A minibinder against a bacterial RidA family protein

The target was a bacterial RidA family protein with this sequence: MKYTVLLLLLFVNSALLAQDNGIVKEKWHWDNKLKQDTTAGYAQVVKVGNVLYISGAVSTEITPGGITQVYRALERSLKSFGATFQNVVKENLYTTDIEAMKRNNNSRKIFYKNDFPAATWVQVSRLYMPEAKLEVELVAHLPGN

The starting design was a minibinder of 79 residues: DSDIDKMTIKERAAEILRIAEAGDKTEAAQRRFRLLVMKAASMDEDELLAVLSKEDKKKIRKYLGKVNLPGVEQFFSED

This is the structural model for those sequences.
Amino acid sequence: MKYTVLLLLLFVNSALLAQDNGIVKEKWHWDNKLKQDTTAGYAQVVKVGNVLYISGAVSTEITPGGITQVYRALERSLKSFGATFQNVVKENLYTTDIEAMKRNNNSRKIFYKNDFPAATWVQVSRLYMPEAKLEVELVAHLPGN
Amino acid sequence: DSDIDKMTIKERAAEILRIAEAGDKTEAAQRRFRLLVMKAASMDEDELLAVLSKEDKKKIRKYLGKVNLPGVEQFFSED
């Protein structure tokens, strides 16, 4: 009886300390979850609470077609947890040709329906895939209750 | 792989399917497959997917399950 109460108190104290450092991640992947998680080493979407962290979508062209396929891929990622572009609060855009992206911005703008996120656009010398010219990642917020 | 830039989307789709049906897992075939898909989708994703039948896409997904080509799977996902 006495030792049982002491053990419960020790267990409760340990759980409270551990609780402050834990987060719950829900993940979404393309069709091959194990390959993406183990071999490639990333999830396509990670949800923590009401926040979605969305891995980059890539194009080899900075044309209307190339931009459209990027934002369609991002749309599929958003939909994995019931979000739309209206839930996007931050966009990071990486490109090898910022002037081409600026000229073709209308192909991107259509997806936001005039509700634009906070955005950072930078030109880089190279993306992860050598042939890539555009990569876009997002942060989205699901509504609370 | 410089020849890819001169190919139509229909020609790229045919070569994509040929590599997938052959099950060619060599580094050269995987690199060529990735380039064919990415460049075709970046040109016109709708045309790429329209010229491939439902059965063709199933063969491609089977091949993608046997190789590691991140970023390519998104175009043929059932989701």

The site had two parts. Helices 3 and 4 of the binder lay against the target's Val58 and Met129 and a polar border that included Glu61, Gln69, Arg72 and Glu131. The end of helix 5 and the C-terminal loop met the target's Trp30, Asp31, Lys35 and Tyr42. All structures were predicted, and each verdict on binding came from a calculation on the interface, without measurement.

Each mutant was built on and compared with the reference, the best design so far. Throughout, mutated residues belong to the binder and their contact partners to the target.

The first mutant changed glutamate 45 to alanine and valine 67 to isoleucine. Glu45 had rested on Gln69 and formed a salt bridge with Arg76, while the backbone of Val67 hydrogen-bonded to Lys35. The mutant came out behind in the prediction. Ile67 kept the backbone bond, but Ala45 lost the salt bridge and hardly reached Gln69, so the missing carboxylate was the likelier cause.

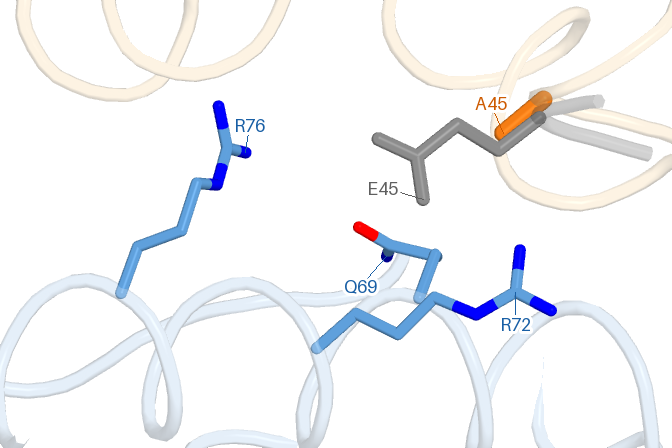
Glutamate 45 to alanine, with the old side chain in gray, the new one in orange, and target residues Gln69, Arg72 and Arg76 in blue. Only one of the repeated predictions is pictured each time, with dashes for its possible hydrogen bonds; the text follows the consensus of the predictions, so the two can differ.

Serine 42 to asparagine was paired with glutamine 74 to proline. Ser42 had hydrogen-bonded to Ser59, Thr60 and Gly66, and Gln74 had lain against Trp30. The predicted effect was negative. Asn42 traded those bonds for one to Gln69, while Pro74 added contacts with Ala73 and Arg76. The binder's Met38 lost Met129 and its Asp46 lost Arg72, perhaps because the larger asparagine disturbed the seating of the helices.

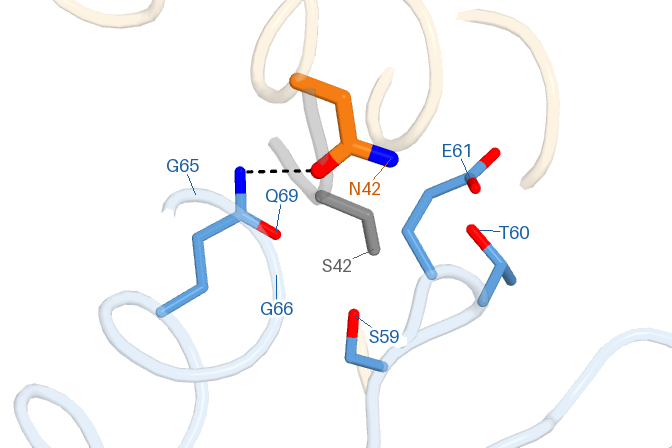
Serine 42 to asparagine near target residues Ser59, Thr60, Glu61 and Gln69.

Next came arginine 31 to methionine and alanine 41 to leucine, both in helix 3. Arg31 had no consistent partner, and Ala41 only grazed Gly65 and Gln69. The calculation strongly disfavored this mutant. The binder shifted, giving up contacts with the target's Val58 and Ser59, and neither new side chain packed firmly. Leucine may have been too bulky for so close an approach.

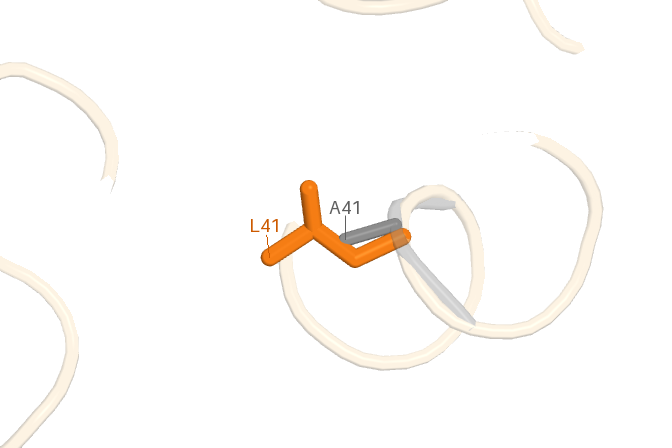
Alanine 41 to leucine, with the old binder laid onto the new pose.

In the C-terminal loop, valine 67 to leucine accompanied phenylalanine 75 to methionine. Val67 had supplied its backbone bond to Lys35, and Phe75 had covered Gln69. By the model, this mutant was far less likely to bind. It could not be placed reliably on the target, leaving no contacts to show which mutation was responsible.

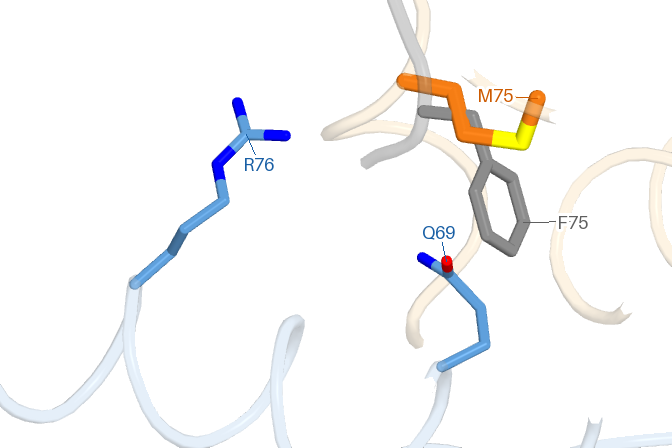
Phenylalanine 75 to methionine beside the target's Gln69 and Arg76.

Another mutant combined lysine 39 to serine with glutamine 74 to phenylalanine. Lys39 had just brushed Thr60, and Gln74 had leaned on Trp30. It fell far behind in the prediction, and again no dependable arrangement of the complex emerged. A large ring may have fitted poorly at position 74, although the loss of the lysine could equally have mattered.

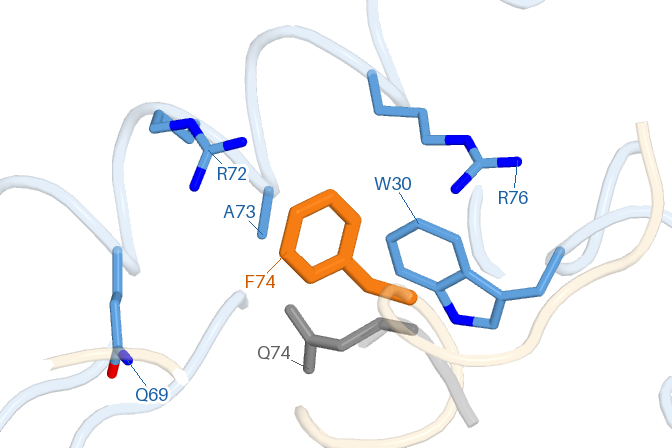
Glutamine 74 to phenylalanine among target residues Trp30, Gln69, Ala73 and Arg76.

Leucine 35 to asparagine was tried with arginine 61 to histidine. Leu35, in helix 3, had packed against Glu131, while Arg61, in helix 5, scarcely reached Asp31. The calculation disfavored the pair. Yet both new residues hydrogen-bonded to those same partners, so the contacts did not explain the result. Possibly the new bonds failed to repay the cost of stripping water from polar groups.

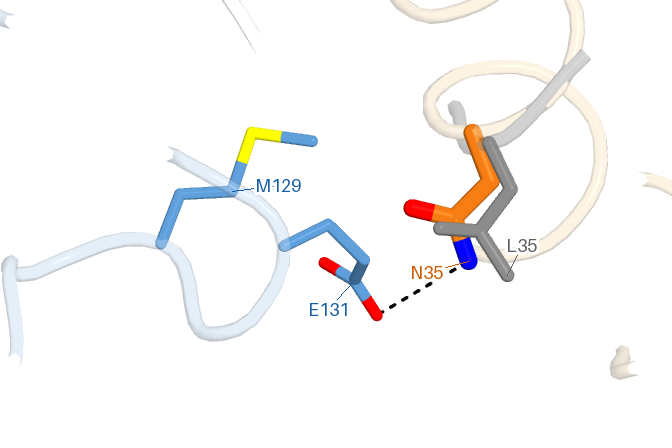
Leucine 35 to asparagine next to the target's Met129 and Glu131.

The next mutations were methionine 38 to phenylalanine and aspartate 79 to asparagine. Met38 had sat on Val58 and Met129, and the terminal Asp79 had no lasting contact. This mutant came out ahead in the prediction and became the reference. Phe38 kept both partners and added Thr60, Asn79 hydrogen-bonded to the backbone of His29 and Trp30, and the binder's Lys39 gained a salt bridge with Glu61, though its Ser42 let go of Thr60. Fuller packing and an anchored tail could each have contributed.

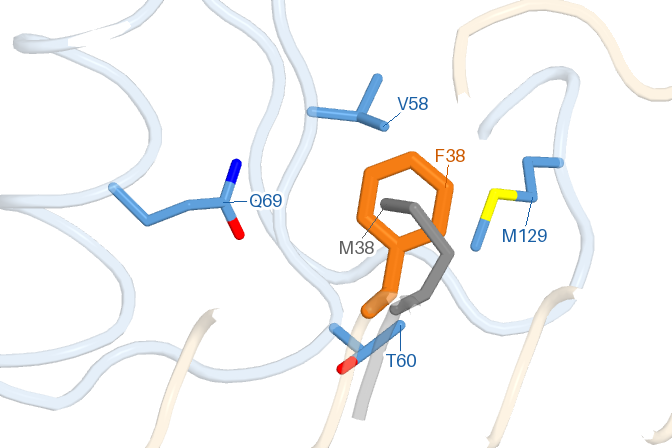
Methionine 38 to phenylalanine against target residues Val58, Thr60, Gln69 and Met129.

Glutamine 74 to proline then returned, together with glutamate 47 to alanine. Gln74 had touched Trp30, whereas Glu47, in helix 4, had no regular partner. The predicted effect was positive, and both mutations were carried forward. Ala47 stayed out of contact, while Pro74 lay against Trp30 and Ala73 and made a backbone hydrogen bond to Arg76. The binder's Phe38 also reached Ser59 and Gln69. Proline plausibly stiffened the loop in a useful shape, but removing a negative charge may also have helped.

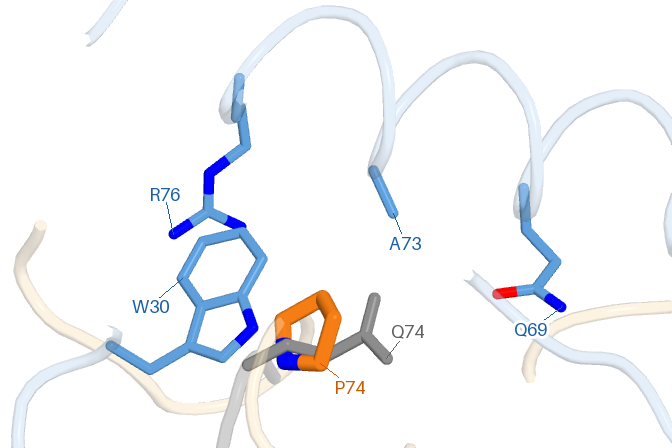
Glutamine 74 to proline with the target's Trp30, Gln69, Ala73 and Arg76.

Helix 3 next received arginine 31 to asparagine and phenylalanine 38 to tryptophan. Arg31 by now formed a salt bridge with Glu131, and Phe38 touched Val58, Ser59, Thr60, Gln69 and Met129. The model rated the mutant much less likely to bind. Asn31 hardly reached Glu131, and Trp38 exchanged Ser59 and Gln69 for Ala132. The lost ion pair, an oversized ring, or both could have been responsible.

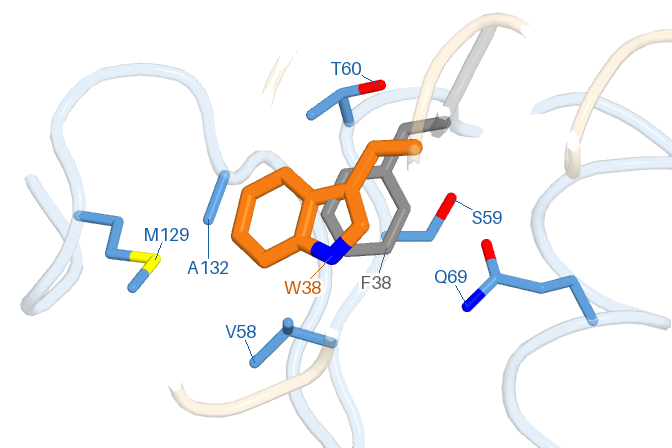
Phenylalanine 38 to tryptophan among target residues Val58, Thr60, Met129 and Ala132.

Serine 42 to alanine was combined with phenylalanine 75 to aspartate. In this reference Ser42 touched Glu61 and hydrogen-bonded to Thr63 and Gly66, while Phe75 still covered Gln69. The predicted effect was strongly negative. The binder moved, leaving Ala42 with only glancing contacts and Asp75 near the like-charged Asp31, and links to the target's Arg72 and Lys35 broke. Replacing an aromatic surface with a repelled charge seemed the more damaging step.

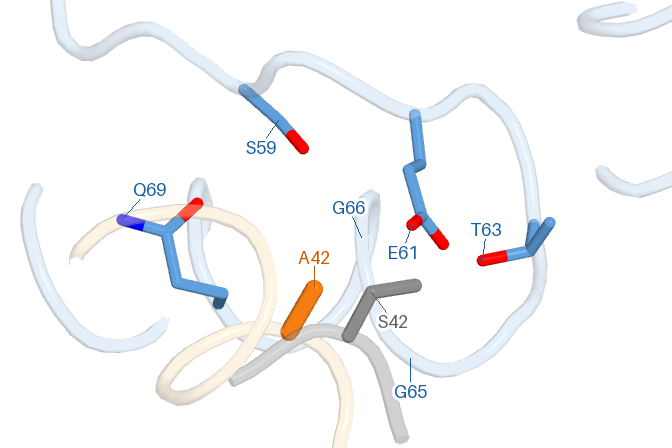
Serine 42 to alanine near the target's Glu61, Thr63, Gly66 and Gln69.

Alanine 29 to serine came with asparagine 79 to glutamine. Ala29 had no stable contact, while Asn79 touched Trp28 and hydrogen-bonded to His29, Asp31 and Arg76. The prediction was essentially unchanged, and the reference stood. Ser29 found no partner, and Gln79 kept most of the tail's contacts and added a hydrogen bond to Trp28. Either amide apparently served, despite some contacts lost along helix 3.

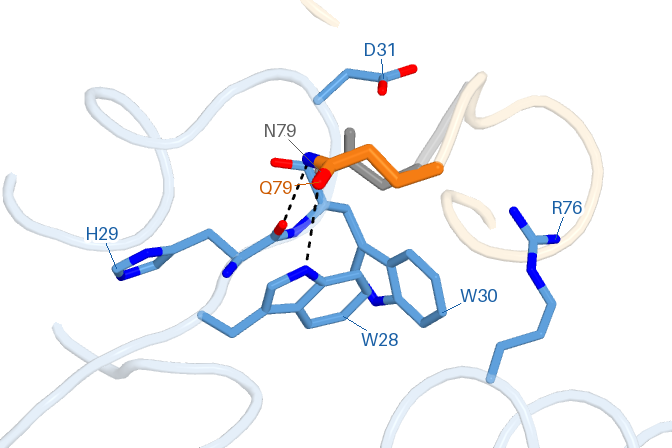
Asparagine 79 to glutamine beside target residues Trp28, His29, Asp31 and Arg76.

Serine 42 to alanine was tried again, now with leucine 69 to methionine. Ser42 had its bonds to Thr63 and Gly66, and Leu69, in the loop, had no persistent partner. The calculation favored this mutant, which became the reference. Ala42 simply rested on Glu61 and Met69 made no steady contact, so the contacts left the gain unexplained. The serine hydroxyl was evidently dispensable, which pointed to the binder's Asp75 as the cause of the earlier setback.

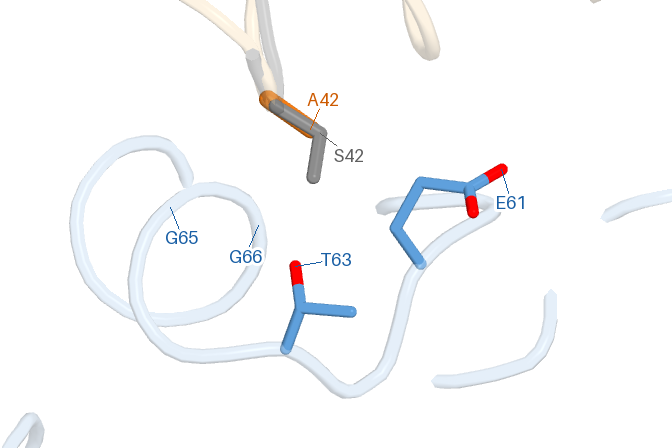
Serine 42 to alanine facing the target's Glu61, Thr63, Gly65 and Gly66.

The loop then received glutamate 73 to glycine and glutamate 78 to tyrosine. Glu73 had lain on Trp30, and Glu78 had made a backbone bond to Asp31 despite their like charges. The mutant was less likely to bind, by the model. Tyr78 kept that bond and packed against Asp31, but Gly73 nearly lost Trp30, and the binder's Asn79 shed contacts with Trp28, Trp30 and Arg76. A looser tail may have outweighed the relief of repulsion.

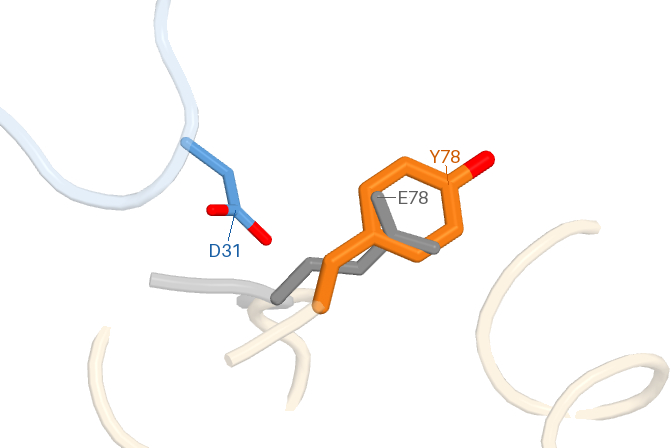
Glutamate 78 to tyrosine next to the target's Asp31.

Alanine 29 to glycine was paired with asparagine 68 to aspartate. Ala29 still had no partner, and Asn68, in the loop, only skimmed Lys35, Ala40 and Tyr128. The mutant drew about level in the prediction and was not kept. Gly29 made no firm contact and Asp68 remained at the fringe of Lys35 and Tyr128, suggesting that neither position bore much load.

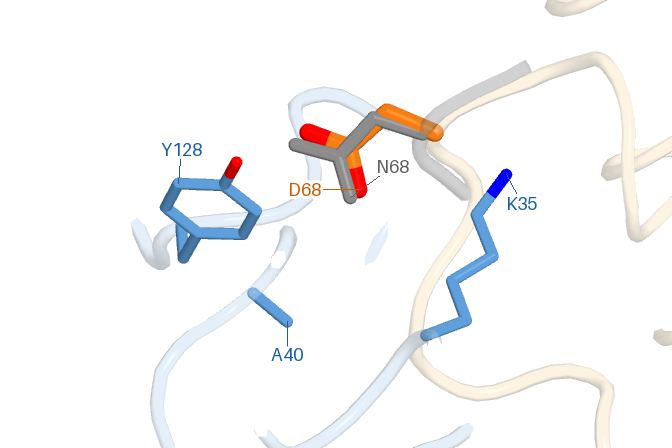
Asparagine 68 to aspartate near target residues Lys35, Ala40 and Tyr128.

Glutamate 73 to methionine and serine 77 to lysine followed. Both old residues had touched Trp30, and Ser77 had also hydrogen-bonded to the backbone of Asp31. This mutant came out far behind in the prediction. Met73 lay on Trp30 and Asp31, and Lys77 reached Trp28, His29 and Trp30, but the binder's Phe38 lost Ser59 and Gln69. The longer side chains may have gained local contacts at the expense of the fit elsewhere.

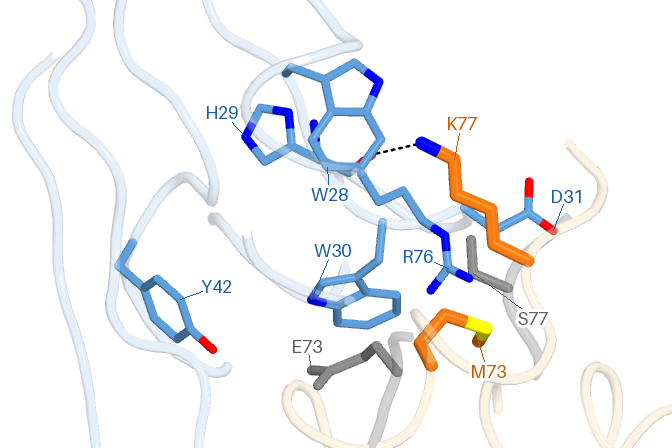
Serine 77 to lysine and glutamate 73 to methionine around the target's Trp28, His29, Trp30 and Asp31.

Another mutant carried aspartate 56 to glutamine and serine 77 to aspartate. Asp56, in helix 5, had no regular contact, whereas Ser77 held Trp30 and the backbone of Asp31. The predicted effect was negative. Gln56 remained unengaged, but Asp77 sat against the like-charged Asp31, and the binder's Asn79 lost contacts with Trp28, His29 and Trp30. Repulsion probably displaced the tail.

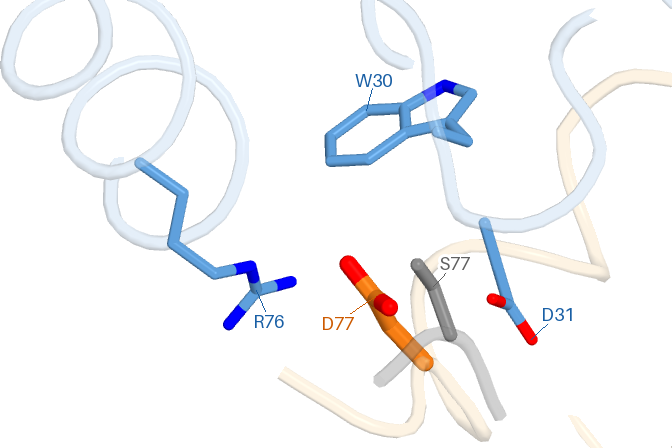
Serine 77 to aspartate beside target residues Trp30, Asp31 and Arg76.

In helix 3, arginine 34 to tyrosine joined lysine 39 to aspartate. Arg34 had touched Met129 and formed a salt bridge with Glu131, and Lys39 had formed one with Glu61. The calculation heavily disfavored the combination. Tyr34 packed against Thr60, Met129 and Glu131, but both bridges vanished, Asp39 faced the negative Glu61, and the binder's Phe38 lost Met129. This acidic edge of the target appeared to need positive partners.

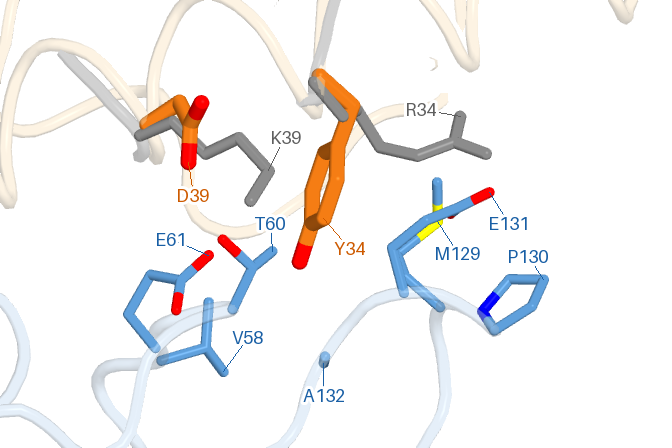
Arginine 34 to tyrosine and lysine 39 to aspartate opposite the target's Thr60, Glu61, Met129 and Glu131.

Valine 51 to alanine was combined with valine 67 to threonine. Val51, in helix 4, had no lasting partner, and Val67 held Lys35 through its backbone. The predicted effect was neutral, so the reference was retained. Ala51 stayed out of contact and Thr67 preserved the bond, presumably because it depended on the main chain and threonine resembles valine in shape.

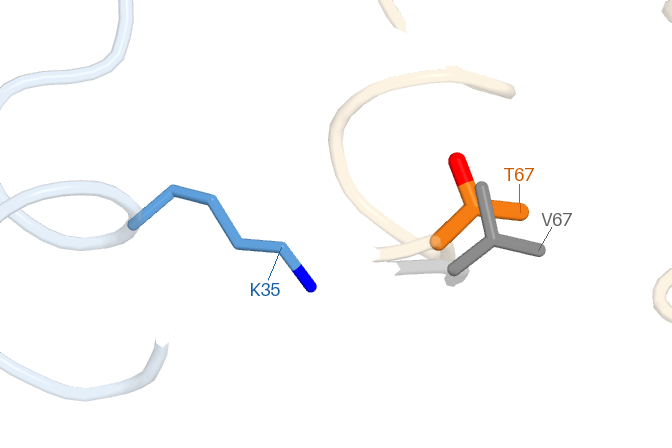
Valine 67 to threonine next to the target's Lys35.

The best design, far ahead of the start in the prediction and with a confidently modelled interface, was: DSDIDKMTIKERAAEILRIAEAGDKTEAAQRRFRLLVFKAAAMDEDALLAVLSKEDKKKIRKYLGKVNMPGVEPFFSEN

It carried methionine 38 to phenylalanine, serine 42 to alanine, glutamate 47 to alanine, leucine 69 to methionine, glutamine 74 to proline and aspartate 79 to asparagine.

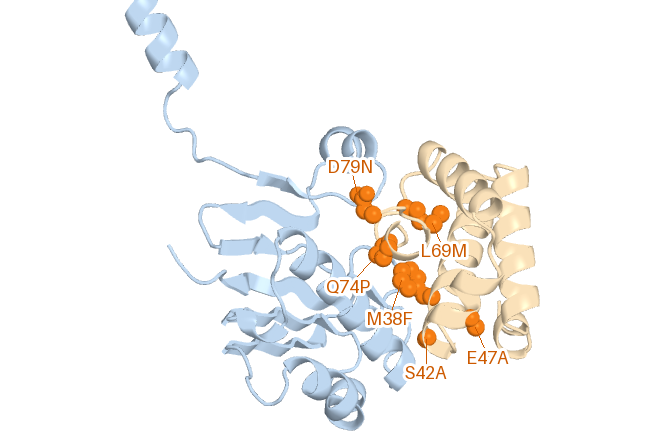
The final complex, with the target in pale blue, the binder in pale orange and the side chains that differ from the start as orange spheres.

Because mutations came in pairs, the preferences of single positions remained inferences. On the binder's helices, the predictions favored phenylalanine at 38 over the target's Val58 and Met129, leucine at 35, and small residues at 41 and 42. Around this core they favored complementary charges: arginines at 31 and 34 for the target's Glu131, lysine at 39 for its Glu61, and acids at 45 and 46 for its Arg72.

In the binder's loop, they favored a backbone bond from 67 to the target's Lys35, proline at 74 against its Trp30, phenylalanine at 75 over its Gln69, a small serine at 77, and a neutral amide at 79 to bond with the backbone around its His29. They disfavored mutants that placed new acids near the target's Asp31 or Glu61, removed salt bridges, put glycine at binder position 73, or added bulk at 41, 42 or 77, or beyond phenylalanine at 38.